Student: A phenylalanine sits in a loop, between an aspartate and a valine, on our target, a MarR-family DNA-binding transcriptional regulator from Actinomycetes.

The target sequence is: MCGRGVKLVADVPGMPPTGQLLVGLARLGQAVRMEAWRNAGPHHLSPLQADIILLLHGRGGALRQGEIVTALASTPPTVSDAVKVLRKKELVDAGRDPGDARVMLLGLTPAGHDEAARLAIQSEKLTDAVSALDPADFAAMLRGMTHLMRELQDRRAIPVSQMCLTCRFFVPQAHADPLRPHHCDFVDAPFGDAELRVTCPDHDPA

The starting design, a 72-residue minibinder, is: NREDIIERIERAEERIENLTTTFLRIMDYYVRNNPNDADSIAIGEYYLKEFIEKFKIYFGAYLRYAEKLRRL

Structure prediction before any mutation:
């Protein structure tokens, strides 16, 4: 099954082929990327530039560049280039950490906060489609996605994401409630598969 | 262990501080500077909702860990 020209396996009715799942993931990934480009806005943001703005907004404060790299599962040169563009656009600014003047922090300018609000409010057709999923299907998809990501991370096929499954605060099956069997030791609360995080600001590696 | 509980309290405090700072900047930009613009006020109200929801989560965690620390 290795080598150039290997095709996704054709359907066999009554059997769920791996190839159909991979086609679906590829098409959903393309839809997500196309939505990000459609939301480029008046500043013509790339998807990565938009992700940085949303990350800085969601964290509620300034971050070091290395924290942005880790949180977005990216690379230092890629993030550095995007930050340079965002600073030129006056959406991100740099300052010194008040507690340690040797540390450079990146935060949103007032225009950057405007752009974060635009990006956050303009959830569109994809958000509506996800919201229309039956709750059981939503939970099953999120659970399946996070387990696949962990499997790929274990094989070093993708960078490590800051997700529940790799977090030291994640306690699976800690409760008898079938809707909320897991526990997050950081927020000290039960949760279910529908609430699994694939990116979490409170993540601490196991 | 006591040190781990203290760390969790400090992280919750840090999250609350960051949420508050960001919310106040948003209120200053959208509401204080544009008090009669309905769109700016609607954005401010969206962020107020977001702030309240996140604040409740971290404040709840803070309270539970503070109680655990007191019992040690």
């Amino acid at each position: 099954m290795c080598g150039r020209g290997v095709k996704l396996v054709a359907d066999v009715p009554g059997m769920p082929p791996t190839g159909q799942l991979l086609v679906g993931l590829a098409r959903l990934g393309q839809a997500v990327r196309m939505e990000a480009w459609r939301n480029a806005g008046p500043h013509h943001l790339s998807p990565l530039q938009a992700d940085i703005i949303l990350l800085l907004h969601g964290r509620g404060g300034a971050l070091r560049q290395g924290e942005i790299v880790t949180a977005l599962a990216s690379t230092p040169p890629t993030v550095s280039d995007a930050v340079k563009v965002l600073r030129k656009k006056e959406l991100v600014d740099a300052g010194r950490d008040p507690g340690d003047a040797r540390v450079m922090l990146l935060g949103l300018t007032p225009a950057g906060h405007d752009e974060a609000a635009r990006l956050a409010i303009q959830s569109e057709k994809l958000t509506d489609a996800v919201s229309a999923l039956d709750p059981a299907d939503f939970a099953a998809m999120l659970r399946g996605m996070t387990h696949l990501m962990r499997e790929l991370q274990d094989r070093r096929a993708i960078p490590v994401s800051q997700m529940c499954l790799t977090c030291r605060f994640f306690v699976p099956q800690a409760h008898a409630d079938p809707l909320r069997p897991h526990h997050c030791d950081f927020v000290d609360a039960p949760f279910g598969d529908a609430e699994l995080r694939v990116t979490c600001p409170d993540h601490d590696p196991a | 262990n006591r040190e781990d509980i203290i760390e969790r309290i400090e992280r919750a405090e840090e999250r609350i501080e960051n949420l508050t700072t960001t919310f106040l900047r948003i209120m200053d930009y959208y509401v204080r500077n544009n008090p009669n613009d309905a769109d700016s006020i609607a954005i401010g109200e969206y962020y107020l909702k977001e702030f309240i929801e996140k604040f409740k989560i971290y404040f709840g965690a803070y309270l539970r860990y503070a109680e655990k620390l007191r019992r040690l």

How are its variants judged?

Tutor: Each step is compared with the best design so far, called the reference. Structures and outcomes alike are computed rather than measured, with every effect coming from a comparison of predicted interfaces.

Student: What does K68A do, in the binder's second helix?

Tutor: It ranks about level with the start, which remains the reference. Neither design has a reliable placement on the target, so contacts cannot tell us what removing this positive charge does.

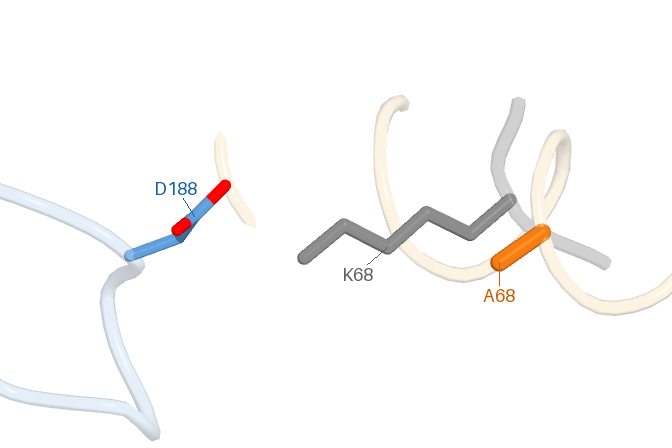
Binder substitution K68A near target D188, with the old side chain gray, the new one orange and target residues blue. Dashes in these pictures mark polar contacts in a single prediction; the text counts only contacts that most of the models share.

Student: And K68A together with Y58H, in the same helix?

Tutor: The pair ranks lower and is dropped. Since K68A alone changes little, the likely cost is trading tyrosine for the smaller, more polar histidine. The placement is still too uncertain to show why.

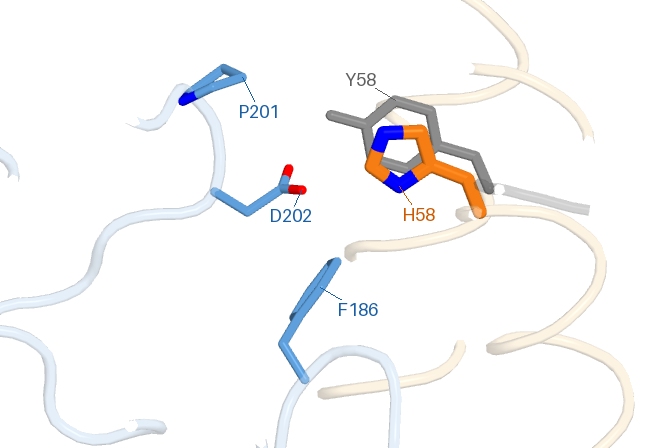
Y58H with target F186, P201 and D202.

Student: What about E7Y and Y29D in the first helix?

Tutor: Predicted binding is essentially unchanged, and the start stays. One position trades an acid for a ring and the other does the reverse, but there is no dependable interface to interpret.

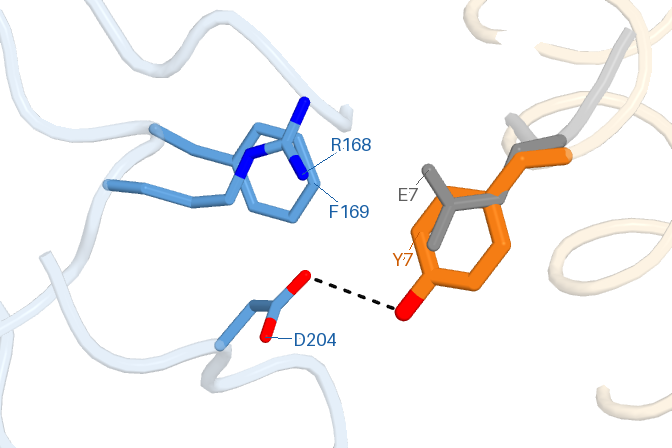
E7Y with target R168, F169 and D204.

Student: How do R8K and Y47E fare, one on each helix?

Tutor: They make a far better predicted binder, which becomes the reference. The binder now takes a definite position. Its K8 lies against target F169 and hydrogen-bonds to the backbone of target D185, while its E47 hydrogen-bonds to target H57 and rests on A117. A smaller polar side chain may suit that spot better than tyrosine, but the substitutions arrive together, so neither can claim the gain.

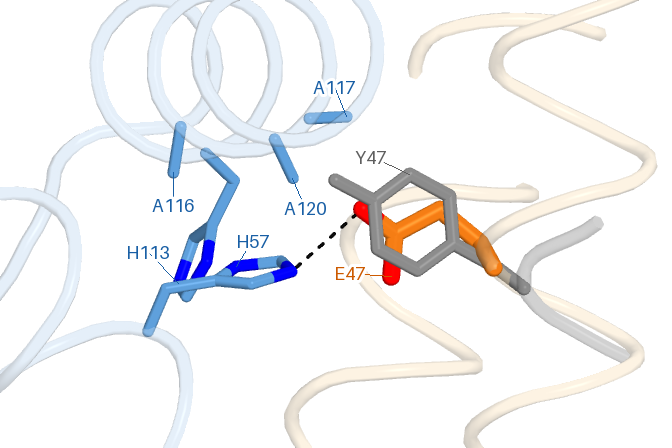
Y47E with target H57, H113, A117 and A120.

Student: From there, what comes of D4W and Y46N?

Tutor: This variant underperforms in silico and is set aside. Binder Y46 spreads over A117, A120 and I121 on a target helix, whereas asparagine reaches only I121. Binder W4 leans on target R168 and F169, where aspartate only grazed R168. Lost nonpolar coverage at position 46 may outweigh that addition, though contacts also shift elsewhere and neither substitution is tested alone.

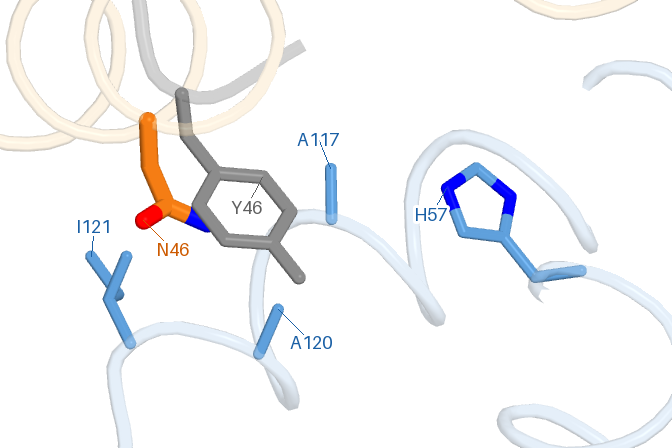
Y46N with target H57, A117, A120 and I121.

Student: Suppose the first helix takes E7A and R25L.

Tutor: The ranking hardly moves, so the reference holds. Alanine gives up binder E7's salt bridge to target R168, but also removes a negative charge near target D204. Leucine settles against target P110, which arginine only brushed, while binder K8 and R11 lose their packing against target F169. These gains and losses may cancel.

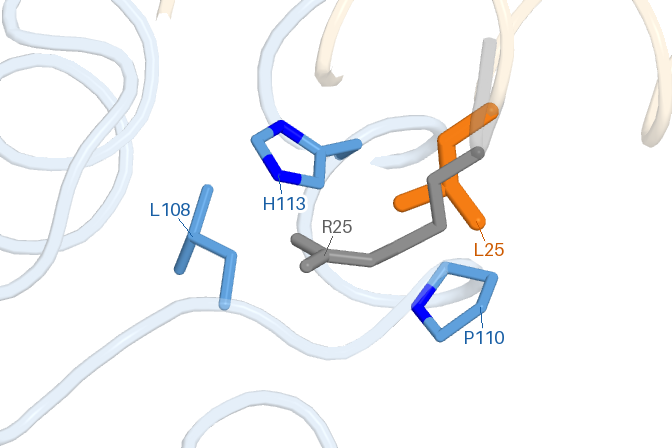
R25L with target L108, P110 and H113.

Student: And R25E with I57L?

Tutor: That is about as good a predicted binder as the reference, and is not kept. Binder E25 touches target P110, and leucine at 57 meets target V187 just as isoleucine does. The salt bridge from binder R64 to target D188 disappears. Position 25 seems fairly indifferent to charge, as might be expected at an interface's edge.

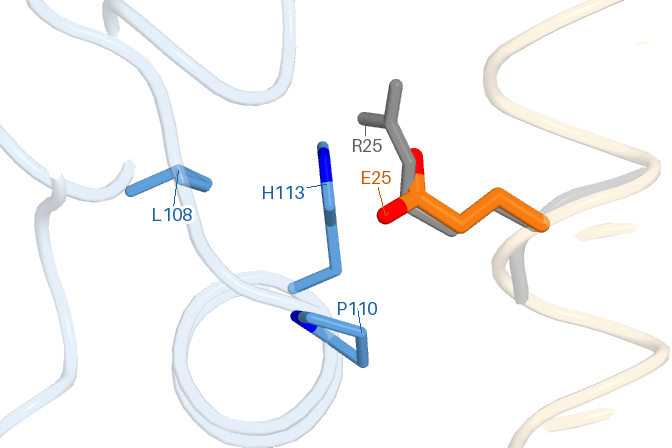
R25E with target L108, P110 and H113.

Student: What if R25E comes with Y58S?

Tutor: It ranks far lower and is discarded. In the reference, binder Y58 lies against target F186 and D202 and hydrogen-bonds to D202; the variant has no trustworthy placement at all. R25E was tolerated in the previous step, so suspicion falls on serine, which has a hydroxyl but lacks tyrosine's reach and ring.

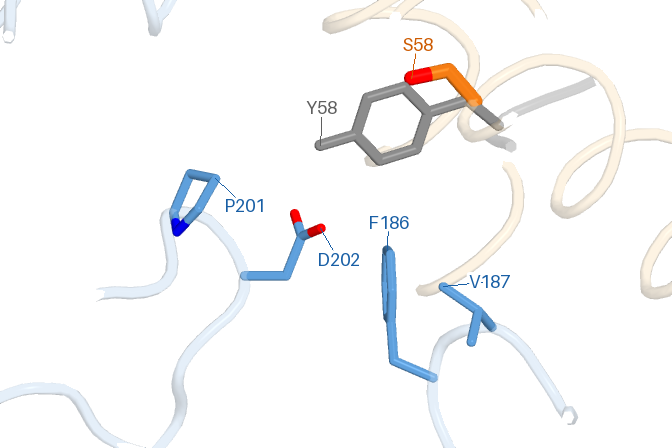
Y58S with target F186, V187, P201 and D202.

Student: What does Y58A do alone?

Tutor: It is predicted to diminish binding sharply, and the reference keeps its tyrosine. Once more the binder cannot be placed with confidence, and this time position 58 is isolated. Alanine offers neither a ring for target F186 nor a hydrogen bond for target D202, which suggests that the tyrosine anchors the interface.

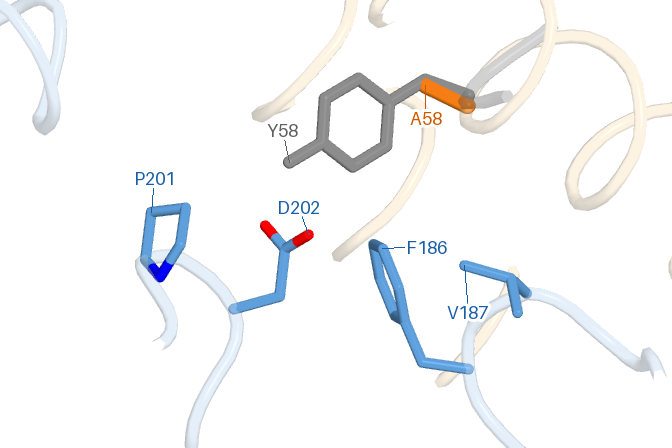
Y58A with target F186, V187, P201 and D202.

Student: How about P35L, in the binder's loop, with E47H?

Tutor: This pair outperforms the reference in silico and replaces it. Binder H47 sits against target H113 and hydrogen-bonds to D114, in place of glutamate's contacts with target H57 and A117. Binder E50 takes over the bond to target H57 and binder I43 meets target D114, although binder K54 loses its bond to the backbone of target G58. Binder L35 only skims D114, where proline had no lasting contact. The rearranged polar network is a plausible cause, but an effect of the loop cannot be excluded.

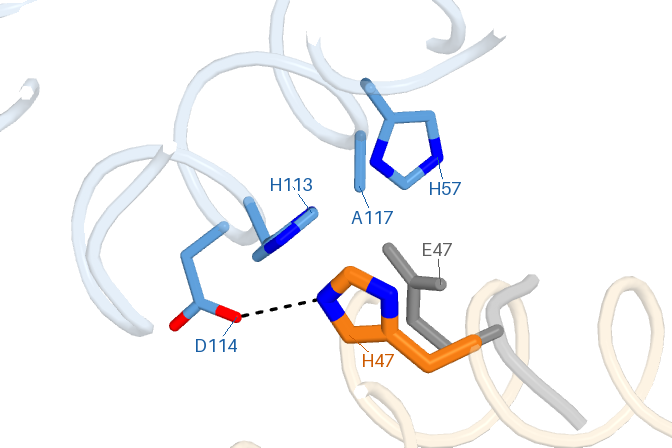
E47H with target H57, H113, D114 and A117.

Student: What happens with K8I on that design?

Tutor: It ranks about the same, so lysine stays. Isoleucine keeps the contact with target F169 and exchanges D185, backbone hydrogen bond included, for F186. Binder R15 also gains a bond to the backbone of target P201. Nonpolar packing appears to serve here about as well as lysine's mix of chain and charge.

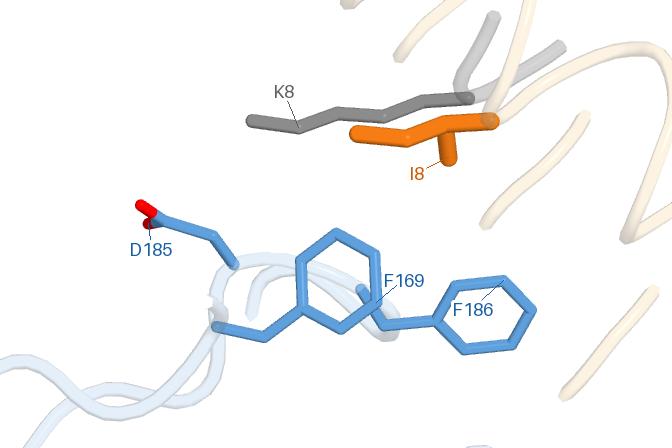
K8I with target F169, D185 and F186.

Student: And the charge reversal E67R, in the second helix?

Tutor: It leaves predicted binding about where it is and is not adopted. Neither side chain keeps in contact with the target, which probably explains the indifference.

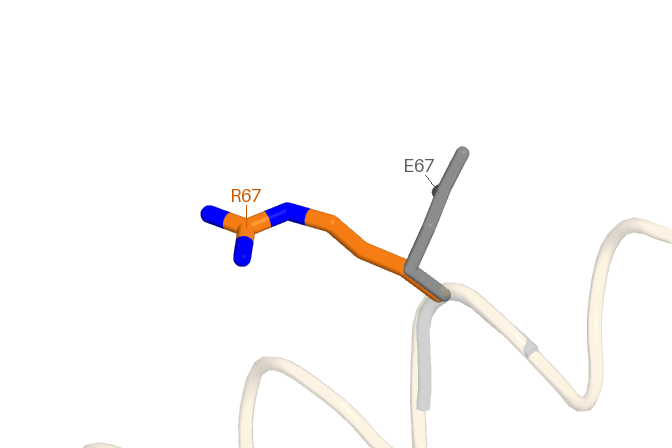
E67R, with no target residue near enough to be drawn.

Student: What is the result of A12L with Y58R?

Tutor: A far poorer predicted binder, so the reference stands. Binder A12 only grazes target F186, while binder Y58 engages both F186 and D202; with the substitutions, no reliable arrangement emerges. Arginine could in principle pair with an aspartate, but it has no aromatic ring. Earlier steps point to position 58, though this pair alone cannot clear the leucine.

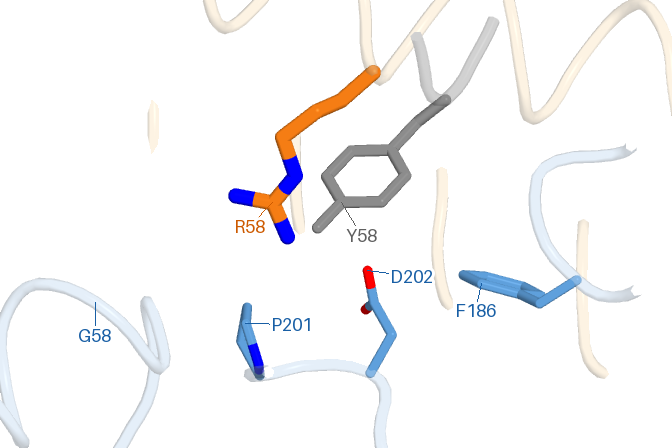
Y58R, laid onto the earlier design's pose, with target G58, F186, P201 and D202.

Student: Where do E7D and Y65N land?

Tutor: Roughly even with the reference, which is retained. The shorter acid still forms a salt bridge with target R168, without sitting close to target D204. Binder Y65 touches target D188 and bonds to the backbone of D185, whereas asparagine bonds to the backbone of target F186. Binder K8 gains contact with F186, and binder R64 loses its salt bridge. The exchanges seem to balance.

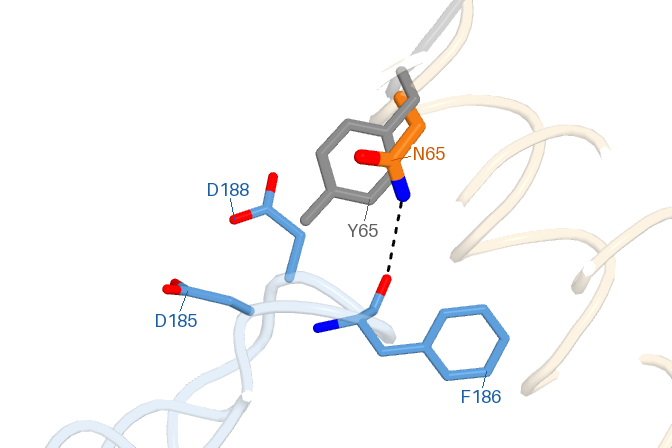
Y65N with target D185, F186 and D188.

Student: What about A12L by itself?

Tutor: It makes no appreciable difference to the ranking and is not carried forward. Leucine makes fuller contact with target F186 than alanine does, and binder Y58 reaches target V187, while binder R64 stops packing against target D188. Since leucine is tolerated, Y58R is the likely cause of the large drop when they are combined.

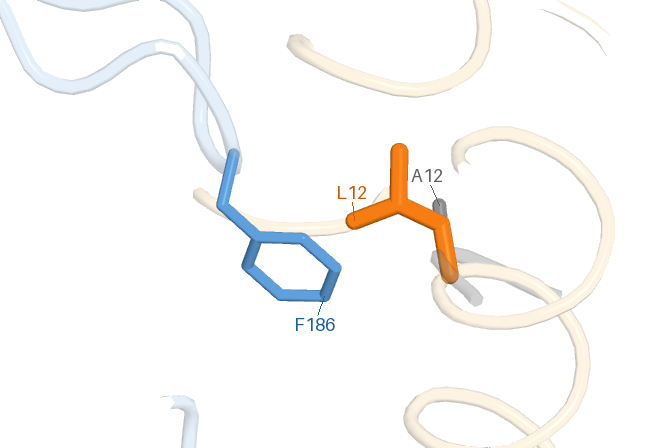
A12L with target F186.

Student: How does K68H compare?

Tutor: It performs much like the reference in silico, and lysine remains. Binder K68 forms a salt bridge with target D188, while histidine makes no persistent contact. That bridge apparently contributes little, as is common for charge pairs open to water.

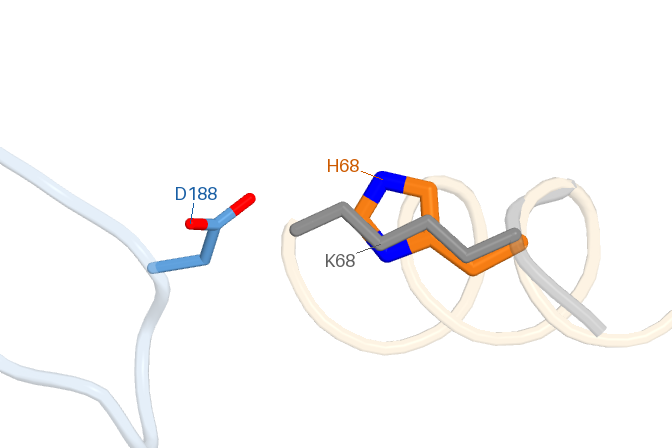
K68H with target D188.

Student: And L63I with Y65L, nearby on that helix?

Tutor: They are predicted neither to boost nor to diminish binding much, so neither is kept. Binder position 63 has no steady partner with either residue. Leucine at 65 still touches target D188 but cannot make tyrosine's bond to the D185 backbone. Among other shifts, binder K8 gains target F186, binder I57 leaves target V187, and binder R64 loses its salt bridge. The hydroxyl at 65 looks dispensable.

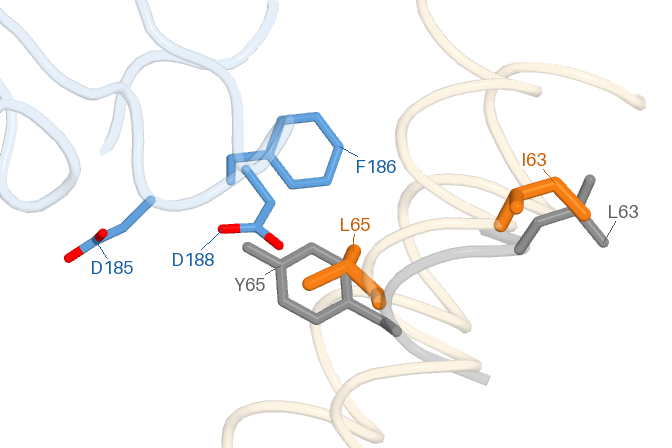
Y65L and L63I with target D185, F186 and D188.

Student: What does Y30H do, in the first helix?

Tutor: It is predicted to boost binding and becomes the reference. Tyrosine and histidine both lie against target D114 and hydrogen-bond to it, so the contacts do not explain the gain. The smaller ring may fit that acid better, but this is conjecture.

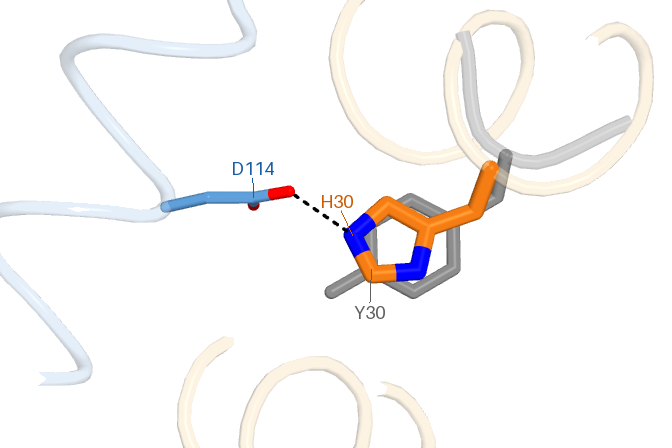
Y30H with target D114.

Student: Which design ranks highest overall?

Tutor: That one, a far better predicted binder than the start, with a confidently modelled interface. It carries R8K, Y30H, P35L and Y47H, the last by way of glutamate.

Its sequence is: NREDIIEKIERAEERIENLTTTFLRIMDYHVRNNLNDADSIAIGEYHLKEFIEKFKIYFGAYLRYAEKLRRL

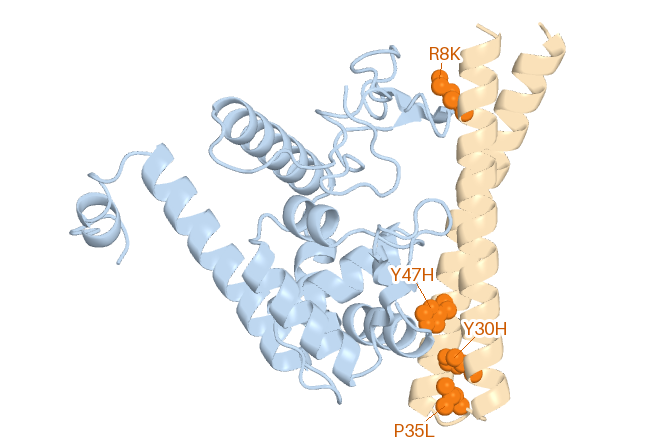
The whole final complex, with the target pale blue, the binder pale orange and side chains that differ from the start as orange spheres.

Student: So what does this target want from a binder?

Tutor: Above all, the predictions favor tyrosine at binder position 58, with its ring against target F186 and a hydrogen bond to target D202. Every variant with histidine, serine, alanine or arginine there ranks lower. Along the same target loops, binder position 8 accepts lysine or isoleucine against F169, and position 57 takes isoleucine or leucine against V187. Binder R11 and R15 pair with target D204 and D202, though neither is varied.

At the target's helical patch, the predictions favor compact hydrogen-bonding rings: histidines at binder positions 30 and 47, both directed at target D114, with binder E50 serving target H57. Only the benefit at 30 is isolated. A broad side chain such as binder Y46 appears to suit target A117, A120 and I121.

The substitutions tried at binder positions 7, 12, 25, 63, 65, 67 and 68 seem largely neutral, so an extra contact or salt bridge need not raise the ranking. What the predictions argue against is giving up the tyrosine at 58 and, less certainly, putting a small polar residue at 46.